Student: The target is small ribosomal subunit protein uS8: MEHDVLARALSAINNAGARGKTKLVVKPVSKLLKAVLSKLKKEKYIEDFKFIDDKKGGIFEIKLSGTINKIGAIKPKFSVTLETYEKYEKRYLPAKDFGRIIVSTPKGVLTHIEAKDKNLGGILLAYVY

The starting binder is: DEEDERAAQSLNRAFQEVVELIRAGKIESEEFARKLREARELLAKYAQNPFLRKKVENNRDFLARFRPSQ

Co-folded model of the target and the binder:
């Protein structure tokens, strides 16, 4: 359920970015999607997002920064350890130092850089570059 | 606006084509050299576009690691 919500939202963001749009709306929303959007904002891949109550569970309005080349959900939800981050960086990013992988960890949703700095593995959620 | 949208589409397409060749291990090929040049030309074309400035900067810095010749 929440992973389907995330995957659909990221596909919509990818399509909007590829078309050069500056804004989009996604629904439905989830706590996982909110956490991922917060990381995308912090990393400057989106400019902002806000929740809007549509009386049907809400929507996110997302303002794009124009920096995304590609974004997507990682399926299946691979586990990652400190020893295996490099494998997934090579698989999903053009280079390990370009782009981000978003990871669900015991300390929350983090970028792969933040997670490695904290010595955390987790579950892969998404990539962006 | 429509001009910004078309510019973003062109930049994204050109960049993705370069990325696909990198992943295929074809950085020594003539096709890679051509696609790299095309991507760099588009980035230069839109370097003064305020909406695209950060994309241009990021993508240009990444592509700079691939030199045409040694």
């Amino acid at each position: 359920m929440e992973h389907d919500v995330l995957a659909r939202a990221l596909s919509a963001i990818n399509n909007a970015g590829a078309r050069g749009k500056t804004k989009l709306v996604v629904k439905p929303v989830s706590k996982l999607l909110k956490a991922v959007l917060s990381k995308l904002k912090k990393e400057k891949y989106i400019e902002d997002f806000k929740f809007i109550d549509d009386k049907k569970g809400g929507i996110f309005e997302i303002k794009l920064s124009g920096t995304i080349n590609k974004i997507g959900a990682i399926k299946p939800k691979f586990s990652v350890t400190l020893e295996t981050y490099e494998k997934y960086e090579k698989r999903y990013l053009p280079a390990k130092d370009f782009g981000r992988i978003i990871v669900s960890t015991p300390k929350g949703v983090l970028t792969h850089i933040e997670a490695k700095d904290k010595n955390l593995g987790g579950i892969l959620l998404a990539y962006v570059y | 606006d429509e001009e910004d949208e078309r510019a973003a589409q062109s930049l994204n397409r050109a960049f993705q084509e370069v990325v696909e060749l990198i992943r295929a291990g074809k950085i020594e090929s003539e096709e890679f050299a051509r696609k790299l040049r095309e991507a760099r030309e588009l980035l230069a074309k839109y370097a003064q576009n305020p909406f695209l400035r950060k994309k241009v900067e990021n993508n240009r810095d990444f592509l700079a690691r691939f030199r045409p010749s040694q």

All structures and effects on binding here are computed predictions, not measurements.

Is Gln16Met/Asn58Glu predicted to bind worse than the starting binder, our first reference?

Tutor: No, about equally, so the reference stays. Binder Gln16, in helix 1, hydrogen-bonds to target Tyr129, whereas methionine rests against target Asn69, Lys70 and Tyr129. Binder Phe15 loses its contact with that tyrosine, so gains and losses may cancel. Position 58, in helix 3, only grazes the target either way.

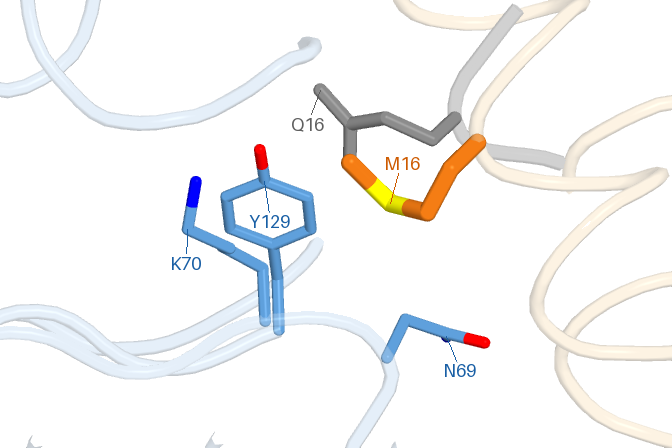
Gln16Met beside target Asn69, Lys70 and Tyr129, with the old side chain gray, the new one orange and target residues blue. The close-ups each come from a single predicted structure, whose polar contacts are dashed; the text follows the consensus of the predictions, so the two can differ.

Student: Does Phe51Leu/Phe62Val give the target a stronger predicted partner?

Tutor: No, a far weaker one. In helix 3 of the reference, Phe51 lies against target Thr22 and Gly66, and Phe62 against target Pro94 and Phe98. This design cannot be placed reliably. Smaller side chains may cover those loops poorly, but either replacement could be responsible.

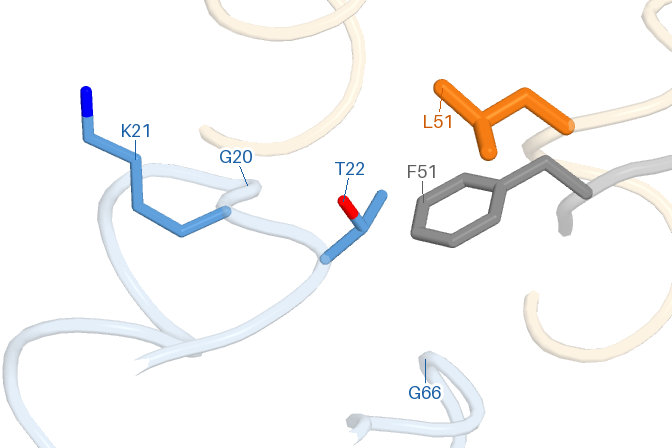
Phe51Leu beside target Thr22 and Gly66.

Student: Compared with the reference, does Arg23Lys/Arg65Phe improve modelled binding?

Tutor: No, it declines. In helix 1, lysine swaps Arg23's hydrogen bond to the target backbone at Tyr92 for one at Arg91. In helix 3, Arg65's salt bridge to target Asp97 disappears, and the uncharged phenylalanine finds no lasting contact. Losing that charge pair may contribute.

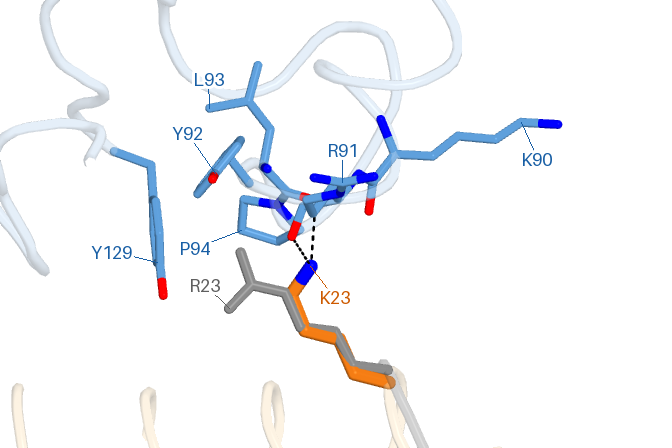
Arg23Lys beside target Arg91 and Tyr92.

Student: Is Arg23Tyr/Phe62Ala expected to bind worse than the reference?

Tutor: Yes, far worse, with no dependable binding arrangement. Alanine has little to offer target Pro94 and Phe98 in place of a ring, a plausible cause, although the hydrogen-bonding Arg23 leaves the binder too.

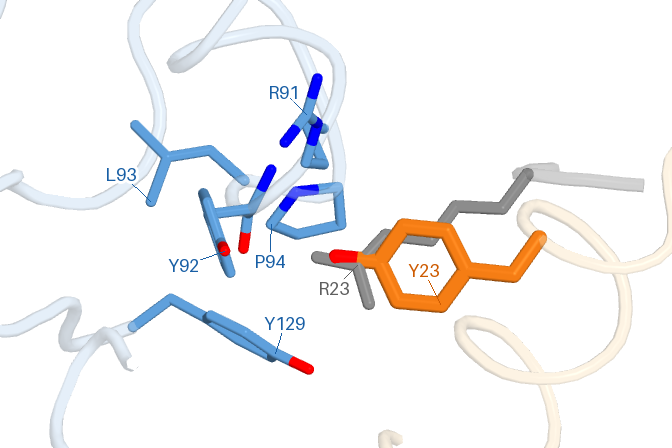
Arg23Tyr beside target Tyr92, Leu93 and Pro94.

Student: Does Phe15Trp/Arg23Gln make a stronger partner in the predictions?

Tutor: No, a much weaker one. Binder Phe15, in helix 1, touches target Asn69, Phe98 and Tyr129, and the bulkier tryptophan keeps the asparagine and phenylalanine contacts. Glutamine, shorter than arginine, loses the bond to target Tyr92 and merely skims that stretch. Binder Phe51 and Lys55 also lose packing, suggesting a disturbed fit.

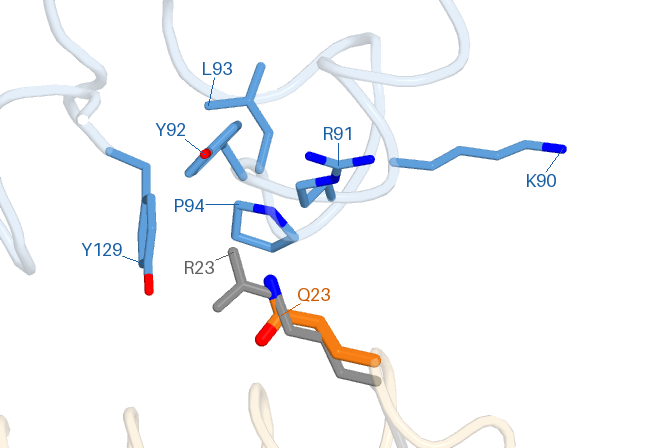
Arg23Gln beside target Lys90 through Pro94.

Student: Does predicted binding improve with Gln9Val/Phe15Gln?

Tutor: No, it falls sharply, and no convincing complex emerges. Binder Gln9, in helix 1, lies against target Arg19 and hydrogen-bonds to its backbone, a bond valine's side chain cannot make. Glutamine at 15 puts a polar amide where a ring meets target Phe98. Either loss could matter.

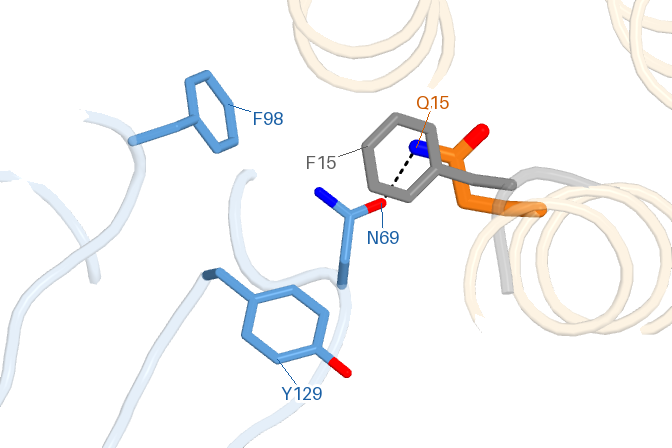
Phe15Gln beside target Asn69, Phe98 and Tyr129.

Student: Is Ala8Tyr/Phe15Trp modelled as a worse binder?

Tutor: Yes, far worse. Binder Ala8, in helix 1, just brushes target Gly20, while Phe15 is already in contact with the target. Enlarging both might crowd the interface, but the design's placement is too uncertain to show this.

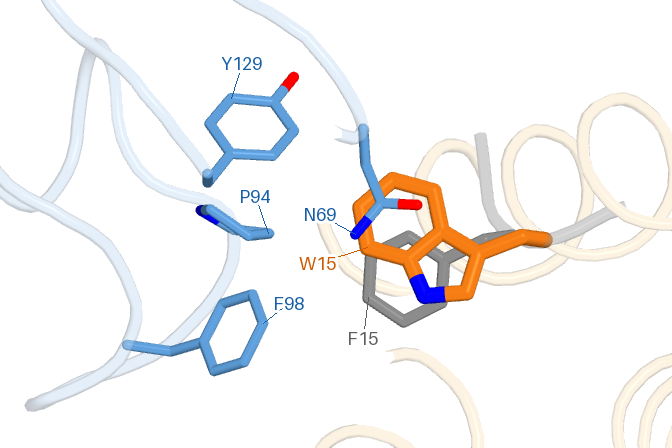
Phe15Trp beside target Asn69, Pro94, Phe98 and Tyr129.

Student: Should we expect a stronger partner from Arg23Phe/Asp61Gln?

Tutor: Yes, a far stronger one is predicted, and it becomes the reference. Phenylalanine gives up arginine's backbone hydrogen bond and settles against target Tyr92, Leu93 and Pro94, whose nonpolar surfaces plausibly suit a ring. Binder Asn12 gains a bond to target Ala18's backbone, while binder Phe15, Phe51 and Lys55 shed some packing. Position 61, in helix 3, has no stable contact before or after, but the two replacements' contributions cannot be separated.

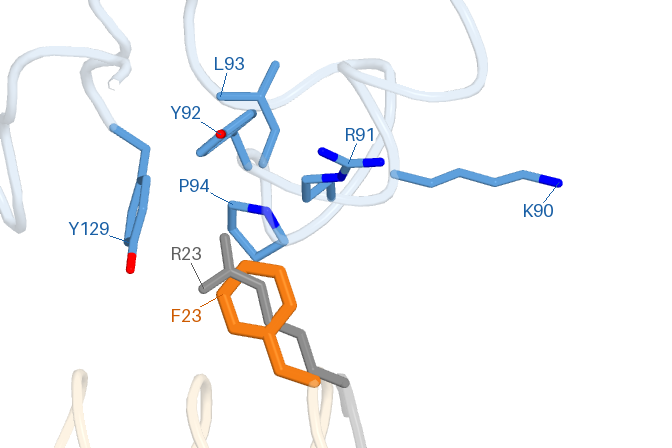
Arg23Phe beside target Tyr92, Leu93 and Pro94.

Student: Against this new reference, does Gln16Leu/Lys55Arg improve computed binding?

Tutor: Yes, it improves, and both replacements join the reference. Leucine trades the hydrogen bond to target Tyr129 for packing against target Asn69. In helix 3, Lys55 touches target Gly66 and bonds to target Asn69 and the Ile68 backbone; arginine instead bonds to target Gly17's backbone. Binder Asn12 moves its bonds from the target backbone at Gly17 and Ala18 to Asn69. Arginine's reach may allow a better network, or leucine's packing may help.

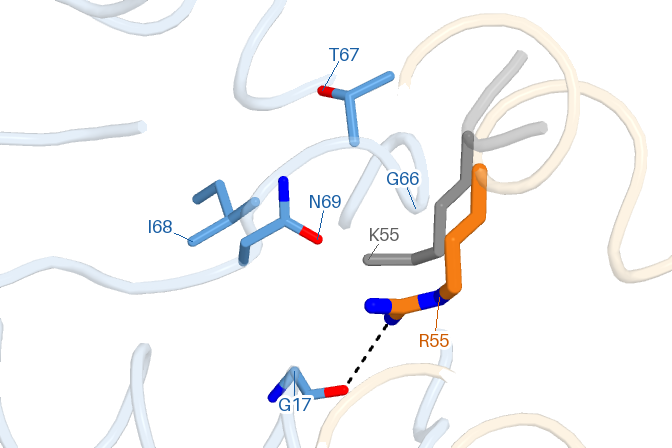
Lys55Arg beside target Gly17, Gly66, Ile68 and Asn69.

Student: Is Asn12Arg/Asn58Val predicted to bind worse than that reference?

Tutor: No, about the same, so neither is kept. At 12, in helix 1, arginine reproduces asparagine's contact with target Ala18 and bond to target Asn69's backbone. Valine turns a glancing contact with target Phe98 into packing, and binder Lys54 gains a salt bridge to target Glu47. The contacts don't explain why no benefit follows.

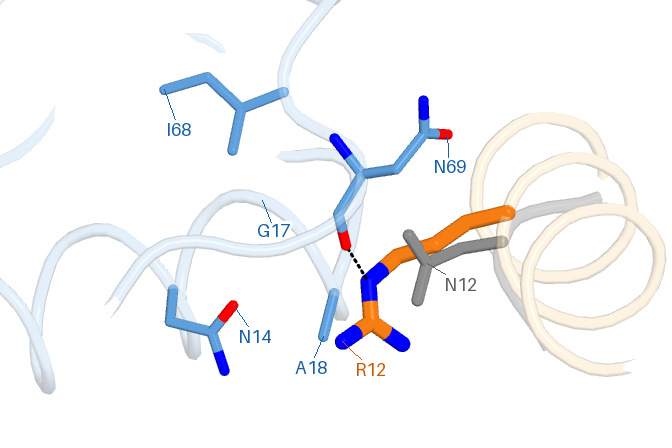
Asn12Arg beside target Ala18 and Asn69.

Student: Does Phe15Lys/Phe23Tyr give a stronger modelled partner?

Tutor: No, a far weaker one, with no trustworthy placement. Lysine brings a charge where Phe15 meets target Asn69 and Phe98, and burying charge is usually costly. Tyrosine adds a hydroxyl to the ring facing target Tyr92 through Pro94, which may also hurt.

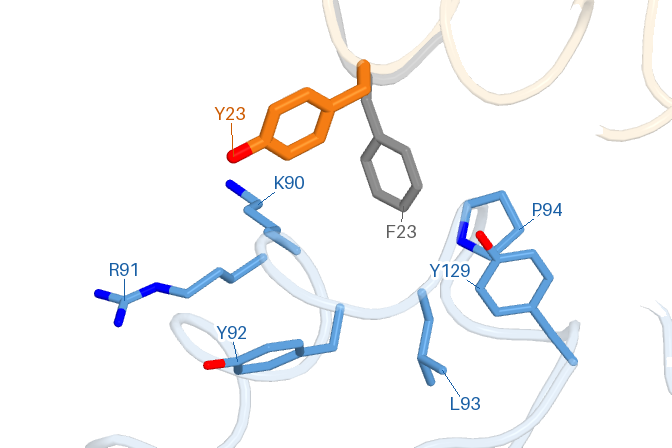
Phe23Tyr, overlaid on the reference's pose, beside target Tyr92, Leu93 and Pro94.

Student: Does expected binding improve with Phe23Lys/Phe62Leu?

Tutor: No, it is on a par, and the reference stands. Lysine exchanges the ring's packing for a hydrogen bond to target Arg91's backbone. Leucine still covers target Pro94 and Phe98, though not Ala95. New contacts from binder Lys54 to target Glu47, and from binder Asn58 to target Asn69 and Phe98, may compensate.

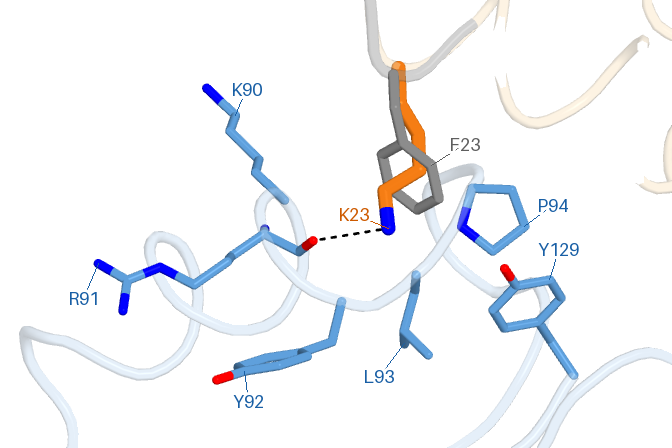
Phe23Lys beside target Arg91 through Pro94.

Student: Is Phe23Tyr/Lys54Gln worse at binding in the predictions?

Tutor: Yes, it is worse. Tyrosine stays against target Leu93 and Pro94, but hydrogen-bonds to target Tyr92's backbone instead of packing there. That bond may not repay the cost of stripping water from the hydroxyl. Glutamine at 54, in helix 3, rests on target Thr67, which lysine only brushes, and could share the blame.

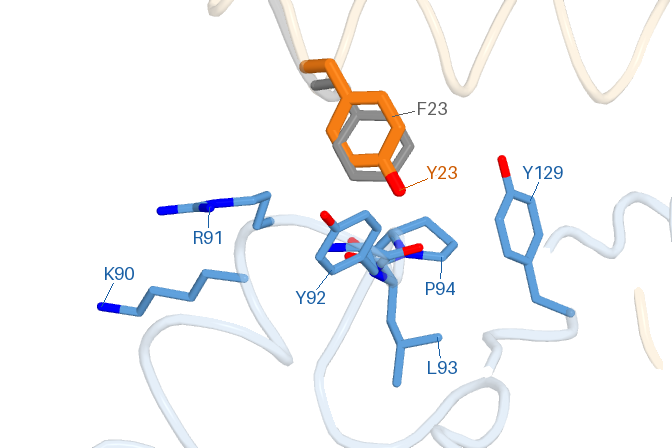
Phe23Tyr beside target Tyr92, Leu93 and Pro94.

Student: Does Phe23Met/Asn59Gln make a stronger predicted partner?

Tutor: No, an equivalent one, so the reference is unchanged. Flexible, nonpolar methionine covers target Tyr92, Leu93 and Pro94 as phenylalanine does, suggesting that a ring is not essential. At 59, in helix 3, the longer amide preserves the hydrogen bond to target Asn69.

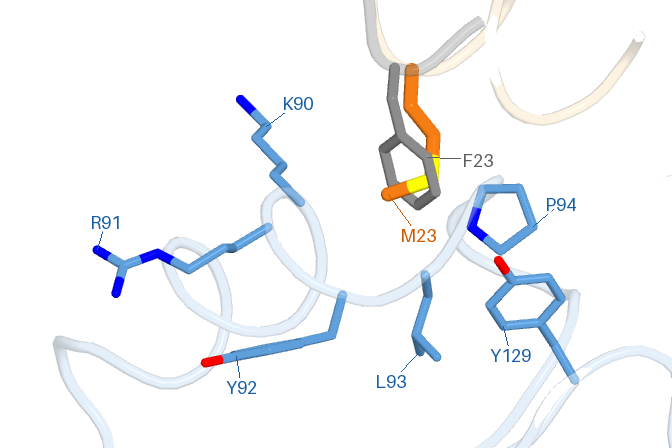
Phe23Met beside target Tyr92, Leu93 and Pro94.

Student: Is computed binding improved by Phe23Val/Asn59Trp?

Tutor: No, it drops steeply, leaving the binder's position uncertain. Valine may be too short to cover target Tyr92 through Pro94, and tryptophan puts a bulky ring in place of the small amide bonded to target Asn69. Either could spoil the fit.

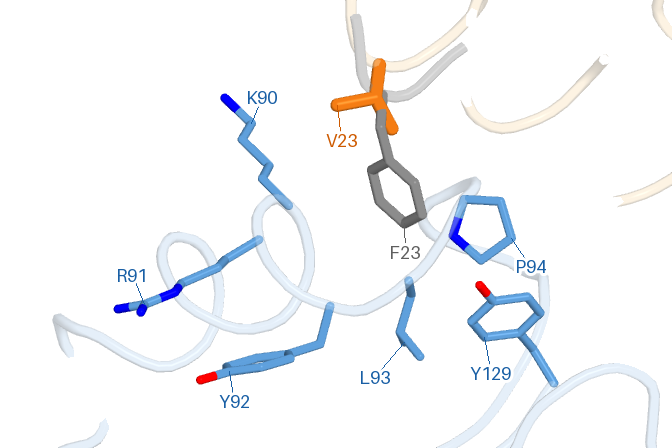
Phe23Val beside target Tyr92, Leu93 and Pro94.

Student: Is Leu16Ile/Phe23Tyr expected to bind worse?

Tutor: Yes, worse. Isoleucine keeps leucine's contact with target Asn69. Tyrosine again loses the packing against target Tyr92, now bonding to the target backbone at Tyr92 and Leu93. The repetition casts suspicion on the hydroxyl, although this replacement is never made alone.

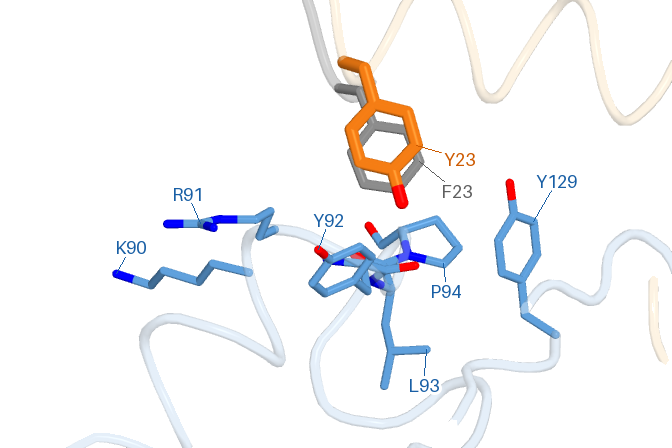
Phe23Tyr beside target Tyr92, Leu93 and Pro94.

Student: Does Asn12Met/Phe62Tyr give the target a stronger modelled partner?

Tutor: No, a much weaker one. Methionine touches target Gly17 and Ala18 but loses the bond to target Asn69's backbone. Tyrosine stays against target Pro94 and Phe98 and bonds to the proline's backbone, but loses target Ala95. The missing bond at 12 or the added polarity at 62 could be responsible.

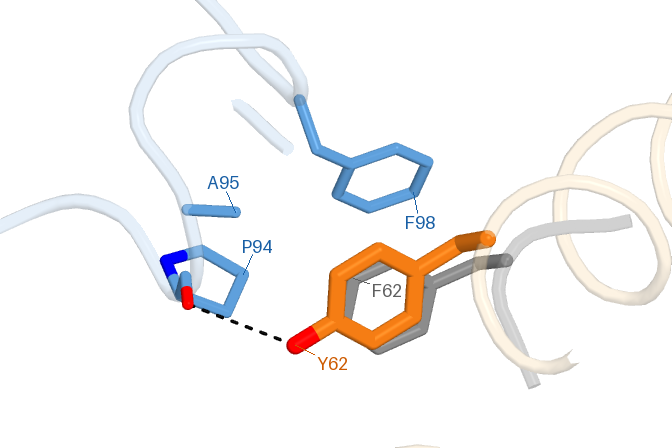
Phe62Tyr beside target Pro94, Ala95 and Phe98.

Student: Which design comes out best overall?

Tutor: The one carrying Gln16Leu/Arg23Phe/Lys55Arg/Asp61Gln, predicted to bind far better than the start, with a confidently modelled interface: DEEDERAAQSLNRAFLEVVELIFAGKIESEEFARKLREARELLAKYAQNPFLRKRVENNRQFLARFRPSQ

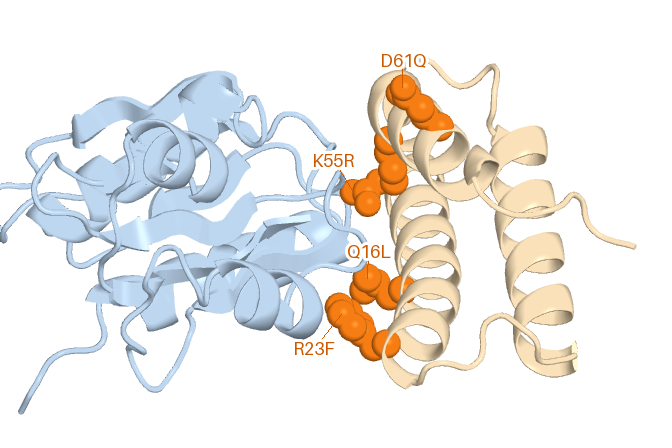
The final complex, with the target pale blue, the binder pale orange and side chains that differ from the start as orange spheres.

Student: What does this target want from a binder?

Tutor: The predictions favor nonpolar cover for target Tyr92 through Ala95 and Phe98, supplied by binder Phe15, Val19, Phe23 and Phe62, with Leu16 against target Asn69. Methionine or even lysine at 23, and leucine at 62, appear in designs that match the best.

Around that patch, they favor hydrogen-bonding side chains: binder Gln9, Asn12 and Arg55 to the target backbone, and an amide at 59 to target Asn69. Binder Glu5 and Arg65 pair with the opposite charges of target Lys21 and Asp97.

Because replacements come in pairs, individual verdicts are inferences. Still, the predictions argue against replacing Phe15, against tyrosine or valine at 23, against small residues or tyrosine at 62, and against tryptophan at 59.